Target: pyridoxamine 5'-phosphate oxidase N-terminal domain-containing protein from Lactobacillales.

Target sequence: MMNETFLEVMRHEGAVTIISSSENAPGFHAVNTWNSYVQISGDKLYIPAAGMHSVQQDIEKNNQVMLTVGSKEVIGTVGPGAGFHLHGTAEFITGGPIFNEMKEKFPFLSRVLQITVTEIDQKI

Starting minibinder sequence: MIELVSTSFKELDEEKDIYTQTNKLKYGGVEYELVTKISKYSFEYIGASRNKDGNKIKVENDYL

Computed backbone of the complex, before any changes:
């Protein structure tokens, strides 16, 4: 699932935008994190969360999320700067081995956002 | 259904590695632009706007 350019992007800092569907206007919420906070394992992303309360409410209704990731440092399809769009399903993890491992790396977290990636497309 | 349309980068200060990332998405027939300003050790969510009228709309602020 994860291609080499995506992995290269994630080795550089950049903004990750996580987008969830909402019943409230404007119809979605978005939160940002850092590339360096995203832990990749197979088709899963693990993201430390201390806030993300709107995302948590949204995914209880519709667990489908979208992400944009990118880095100006990686050569994309048209020059400097590569960016990806991801689709996946999300859930929060509040305990267990993955939670404990993440808590050691990111002591500030109260939950771990797990995203199972179902689609990944390079857009730039 | 949310549709991701594009992601783009714009240099603000090449020497300091400061840039913006703009994510365009479409929802309900309306296009939105979400803009984040990025530097080496920080990012600032600038906000979201409707492409058609440009007015800022509230989108949950990013936090870890």

All structures and binding effects here are computer predictions, not measurements.

## Mutant 1

Q: What does F9M+F43R+Y45M+L64Q do? Binder F9 lies against target G70, S71, G81 and A82, and F43 against target N32, T33 and W34. Y45 grazes target N32, and L64 meets target Y37 and F108.

A: It is predicted to bind better and becomes the parent sequence. M9 reaches target K72 and I124, R43 forms a salt bridge with target E13, and Q64 hydrogen-bonds through backbone to target Y37. M45 covers target A15 and the stretch F43 used to occupy. Charge pairing and flexible nonpolar chains may both help, but no replacement is isolated.

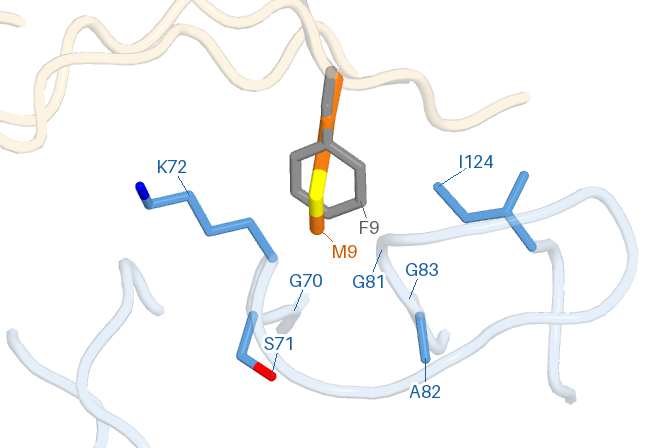
F9M near target G70, S71, K72 and I124, with the old side chain gray, the new one orange and target residues blue. Here and below, any dashes link polar atoms that lie close in one sampled model; a bond that most other predictions lack is treated as absent in the text.

## Mutant 2

Q: How does M9G+R43H+G47R+V59I fare? Binder M9 rests on target G70 to K72, R43 pairs with target E13, G47 skims target N32, and V59 touches target A30.

A: Predicted affinity decreases sharply, and the binder shifts. G9 and R47 make no lasting contact, and H43 lies along target N32 to W34 without the salt bridge. Losing both the methionine and the charge pair may outweigh I59's added contact with target F28.

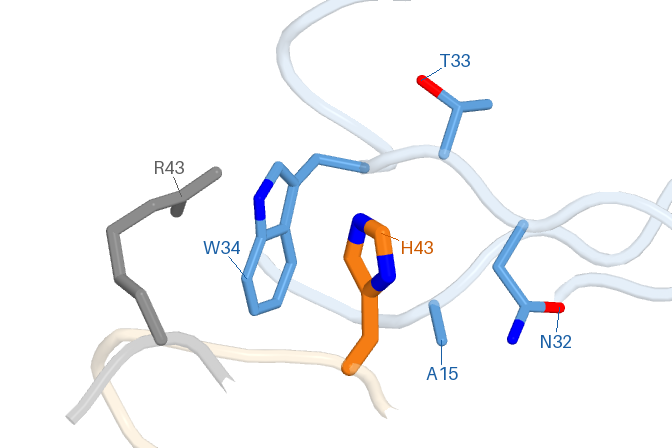
R43H near target N32, T33 and W34, with the old binder overlaid on the new pose.

## Mutant 3

Q: What about L4Y+E11D+L25I+K40R? Binder L4 contacts target M66, T68 and H85, and L25 contacts target I19 and F28. E11 pairs with target K72, while K40 pairs with target E73 and hydrogen-bonds to the target E13 backbone.

A: Predicted affinity is about the same, so the parent sequence stays. D11 and R40 keep their salt bridges, though R40 nears the like-charged target K72. Y4 leaves target M66 and T68 for K123 while I25 picks up M66, so gains and losses may cancel.

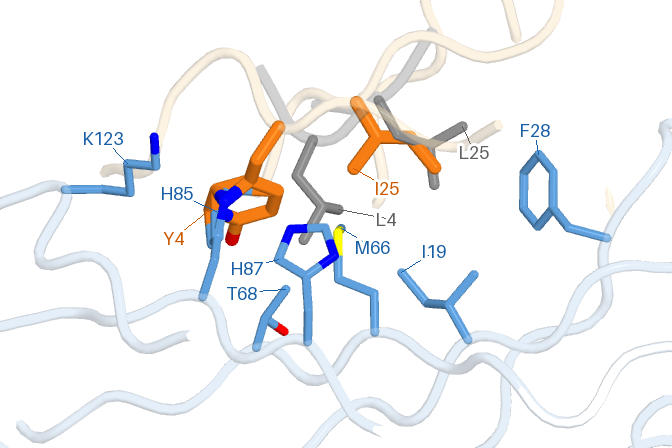
L4Y and L25I among target I19, F28, M66, H85 and K123.

## Mutant 4

Q: What happens with G47M, at a binder glycine that only brushes target N32?

A: The mutant is predicted to bind better and is carried forward. M47 lies across target A30, V31 and N32, probably filling space that glycine leaves empty. The equally long but charged arginine of mutant 2 finds no stable contact here, suggesting that nonpolar character matters.

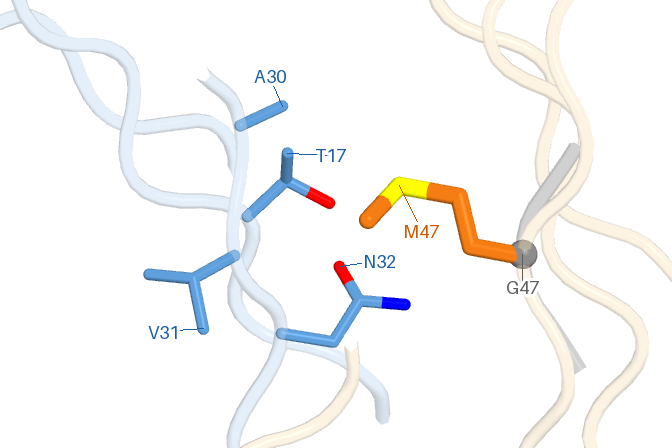
G47M beside target A30, V31 and N32.

## Mutant 5

Q: What comes of I2L+S49L? Binder I2 touches target S21, F28 and M66, while S49 has no regular partner.

A: Predicted affinity increases, making this the parent sequence. L2 keeps target F28 and M66, and L49 settles against target P26 and F28. Covering these nonpolar rings with leucine is a plausible gain, though neither replacement is tested alone.

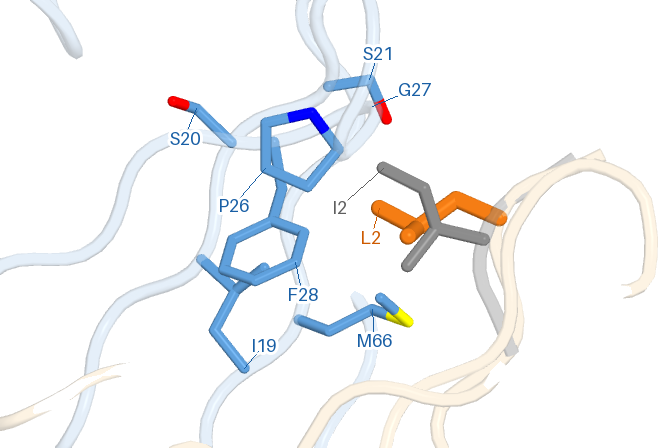
I2L near target S21, F28 and M66.

## Mutant 6

Q: How does E11I+K40L compare? Binder E11 and K40 form salt bridges with target K72 and E73, respectively.

A: Predicted binding hardly changes, and the parent sequence is kept. Both bridges disappear, but I11 still touches target K72 and L40 still touches target E13. These charge pairs may contribute little, as is common where water competes for them.

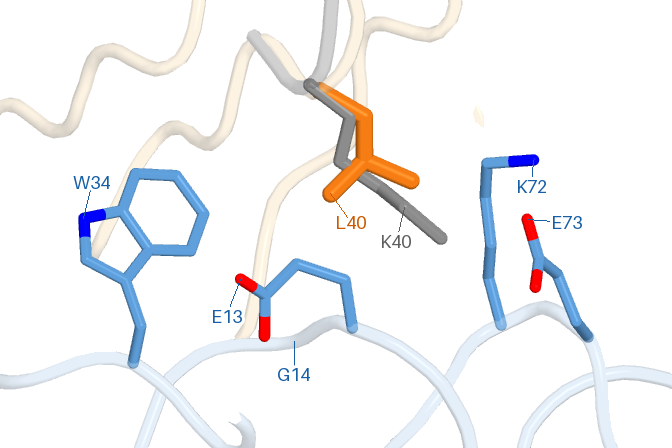
K40L near target E13, K72 and E73.

## Mutant 7

Q: What is the effect of K37I, at a binder lysine with no persistent target contact?

A: It is predicted to bind worse. I37 makes no lasting contact either. Elsewhere, binder Q21 loses its hydrogen bond to the target A15 backbone and L49 leaves target P26, but the contacts at position 37 do not explain the result.

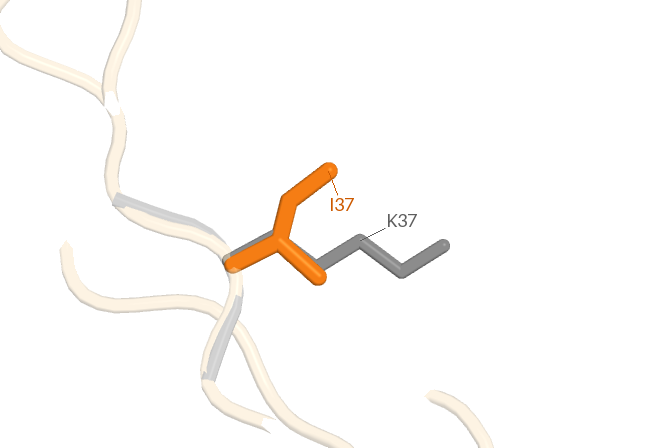
K37I, with no target residue near enough to draw.

## Mutant 8

Q: What does E14D+N23Y+K40R+N61Q do? Binder E14 has no regular partner, N23 hydrogen-bonds to target T68, K40 engages target E13 and E73, and N61 grazes target A30.

A: The mutant is predicted to bind far worse. Y23 still bonds to target T68, R40 behaves as in mutant 3, and D14 and Q61 contact little or nothing. Binder Q21 and T36 lose hydrogen bonds to the target. Bulky tyrosine might disturb the fit, but the cause is unresolved.

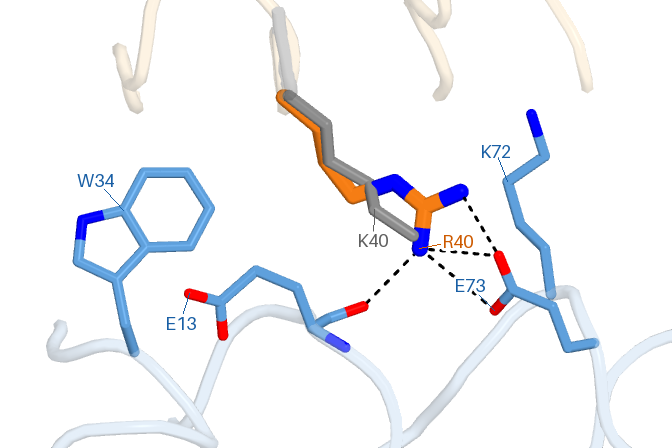
R40 replacing K40 near target E13, K72 and E73.

## Mutant 9

Q: What about K40L alone, at the binder lysine that bonds to target E73 and the E13 backbone?

A: Predicted affinity stays roughly level, and the replacement is not kept. L40 leans on target E13 and K72, again suggesting that the charge is dispensable. The binder Q21 and L49 contacts lost in mutant 7 vanish here too, so their loss alone seems a weak explanation for a decrease.

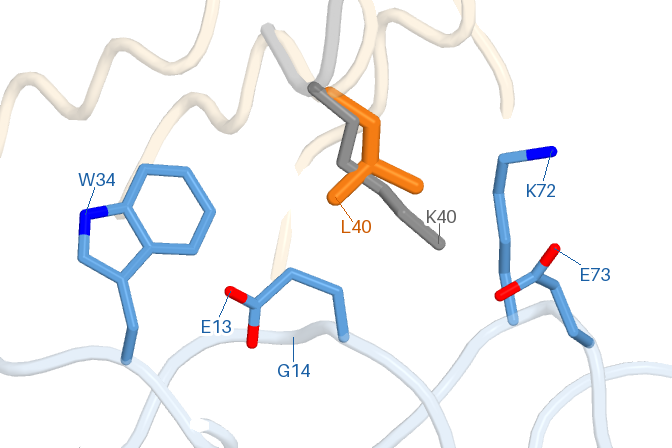
K40L beside target E13, W34, K72 and E73.

## Mutant 10

Q: How does T36H+L49W fare? Binder T36 hydrogen-bonds to target N32, and L49 covers target P26 and F28.

A: Predicted affinity decreases, and the pose moves. H36 bonds to target T17 and N32, but W49 abandons its patch for target A30, and binder T7 loses its bond to target H85. The larger rings may be too bulky for the original fit.

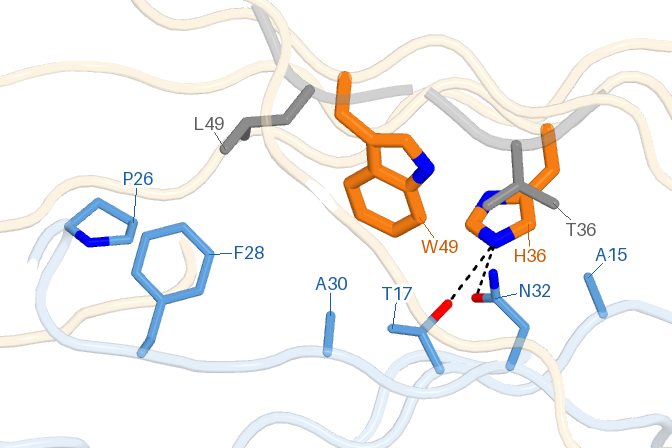
T36H and L49W near target T17, P26, F28, A30 and N32.

## Mutant 11

Q: What happens with N23T+R43L? Binder N23 hydrogen-bonds to target T68, and R43 pairs with target E13 while resting on target W34.

A: It is predicted to bind worse. T23 still touches target T68 and L43 still touches target W34, but the hydrogen bond and salt bridge are gone. Either loss could be responsible.

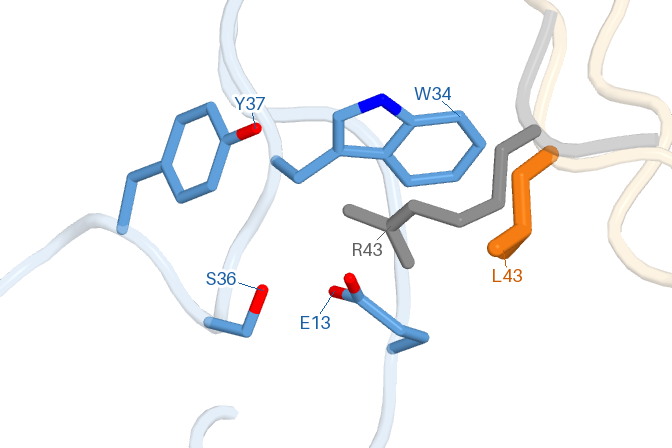
R43L near target E13 and W34.

## Mutant 12

Q: What does T7N do, where the binder threonine hydrogen-bonds to target H85?

A: Predicted affinity decreases greatly. N7 lies against target K123 and I124 without that bond, and binder T36 loses its bond to target N32. Threonine's short, branched side chain suits a strand and probably positions its hydroxyl in a way asparagine cannot copy.

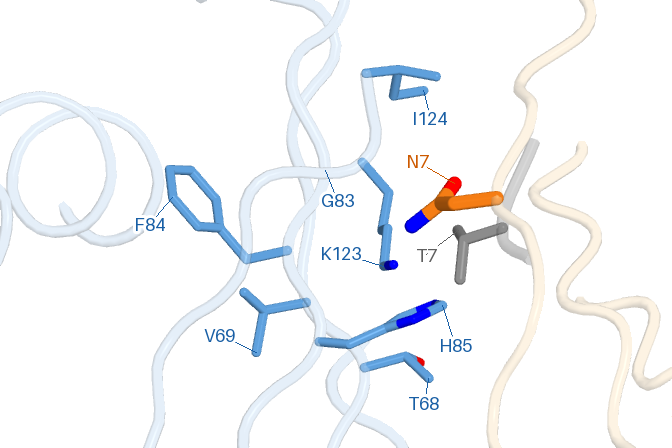
T7N near target H85, K123 and I124.

## Mutant 13

Q: How does N23D+Y63Q compare? Binder N23 bonds to target T68, and Y63 touches target A50.

A: This mutant is predicted to bind worse. D23 and Q63 both retain those contacts, so the reason is unclear. An unpaired negative charge at position 23 is one possible cost.

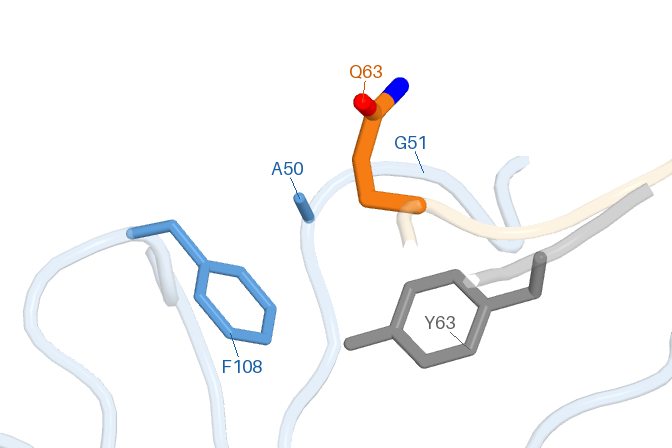
Y63Q near target A50, G51 and F108, with the old binder overlaid on the new pose.

## Mutant 14

Q: What about Y63T, at the binder tyrosine beside target A50?

A: Predicted binding is essentially unchanged, and the parent sequence stays. T63 only skims target G51 and M52, so the ring appears unnecessary. This casts some suspicion on N23D in mutant 13, although glutamine and threonine may behave differently.

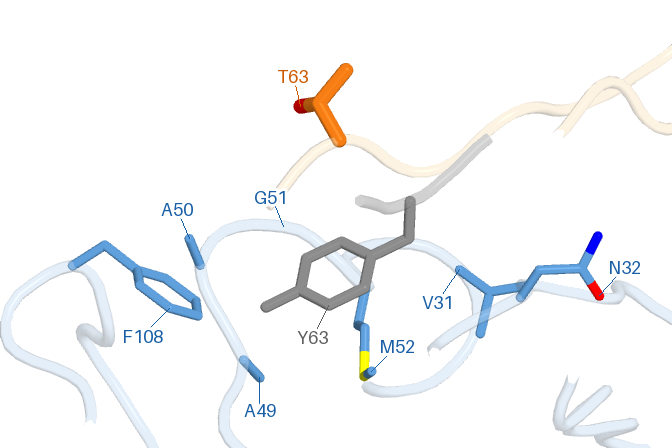
Y63T near target A50, G51 and M52.

## Mutant 15

Q: What comes of E11R, which reverses the charge of a binder residue paired with target K72?

A: Predicted affinity is about the same, and E11 is retained. R11 makes only glancing contact with target K72. Together with the aspartate and isoleucine variants, this suggests a tolerant position.

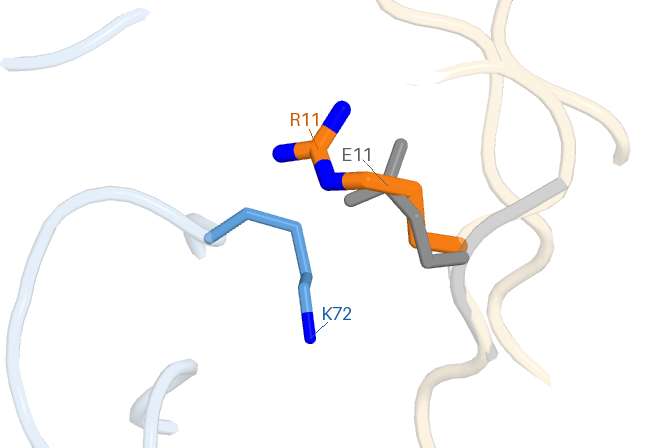
E11R beside target K72.

## Mutant 16

Q: What does V59F+N61P do? Binder V59 now has no consistent target contact, and N61 brushes target A30.

A: It is predicted to bind better and becomes the parent sequence. F59 meets target P26 and F28, binder L34 also gains F28, and M47 regains target V31 and N32. P61 remains marginal but may stiffen the loop. Aromatic packing and loop rigidity are both plausible, and the pair cannot separate them.

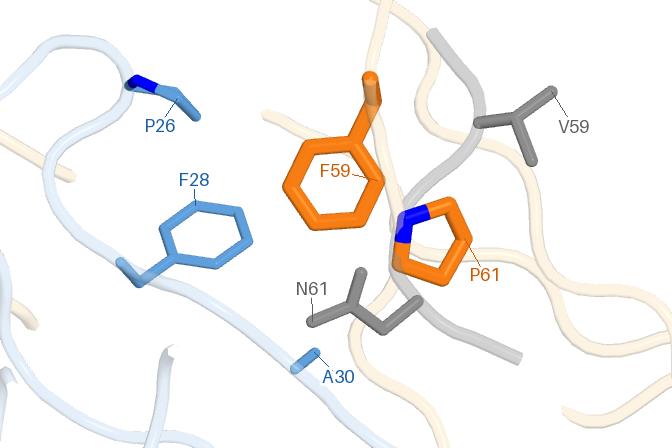
V59F and N61P near target P26, F28 and A30, with the old binder overlaid on the new pose.

## Mutant 17

Q: How does D17Y+L34M fare? Binder D17 forms a salt bridge with target K72, and L34 rests on target F28.

A: Predicted affinity decreases. M34 keeps target F28 and adds A30, but Y17 finds no lasting partner. Binder E11 also loses its bridge to target K72, and K40 leaves target E13. Perhaps K72 needs some acidic partner, though D17Y is not tested alone.

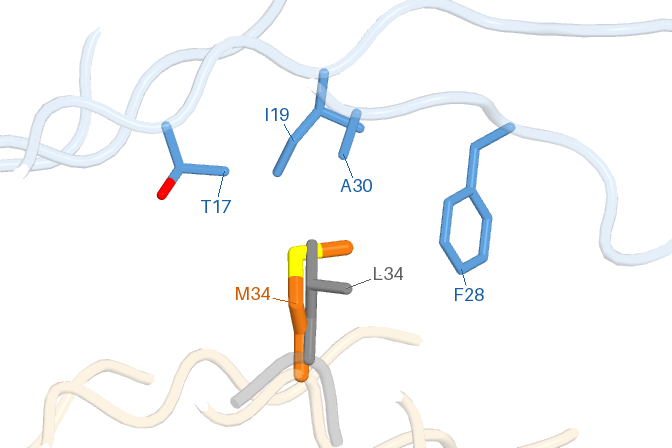
L34M near target I19, F28 and A30.

## Mutant 18

Q: What happens with S6A, at a binder serine just within reach of target H85?

A: Predicted binding is about level, so S6 stays. A6 is equally peripheral, suggesting that the hydroxyl adds little.

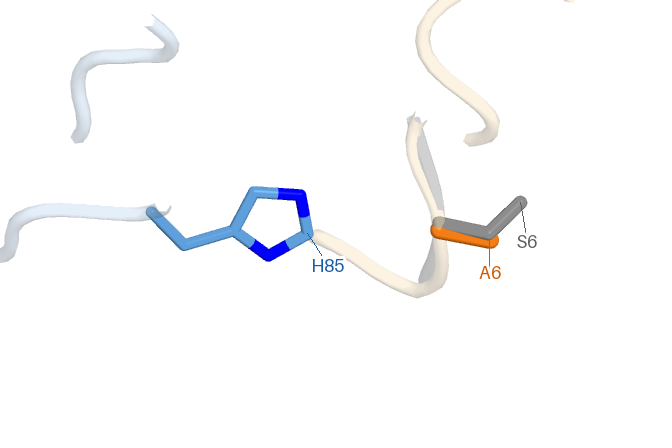
S6A beside target H85.

## What the target wants

The best design is mutant 16, which is predicted to bind far better than the start and has a confidently modelled interface. It carries I2L+F9M+F43R+Y45M+G47M+S49L+V59F+N61P+L64Q.

Final sequence: MLELVSTSMKELDEEKDIYTQTNKLKYGGVEYELVTKISKYSREMIMALRNKDGNKIKFEPDYQ

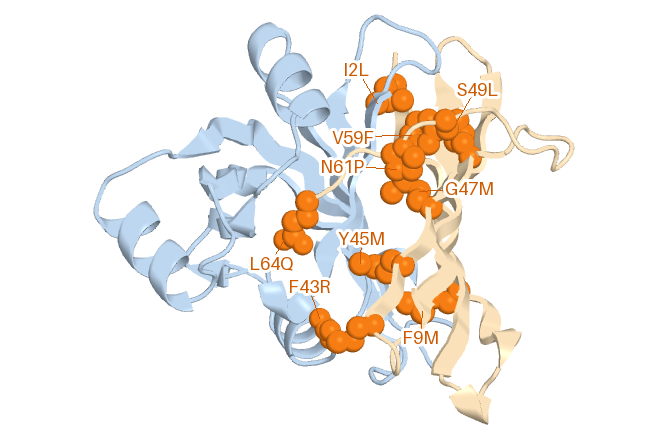
The final complex, with the target pale blue, the binder pale orange and side chains that differ from the start as orange spheres.

The predictions favor nonpolar coverage of the target's P26 and F28 region, supplied by binder L2, L25, L34, L49 and F59. They also favor flexible methionines: binder M47 over target A30 to N32, M45 over target A15 and N32 to W34, and M9 over target G70 to K72. Of these, only M47 shows its predicted benefit alone.

Among polar contacts, binder T7 bonding to target H85 has the clearest support. Mutants with several replacements also favor keeping binder N23 at target T68, T36 at target N32, R43 at target E13 and D17 at target K72. The binder's tail, D62 to Q64, adds backbone hydrogen bonds around target A50 to V55, while binder positions 6, 11, 40 and 63 appear tolerant.

The predictions disfavor T7N and K37I in the binder, the latter for no evident reason. With less certainty, they argue against glycine at binder position 9, arginine at 47, larger rings at 36 and 49, and removing the charge at 17 or 43.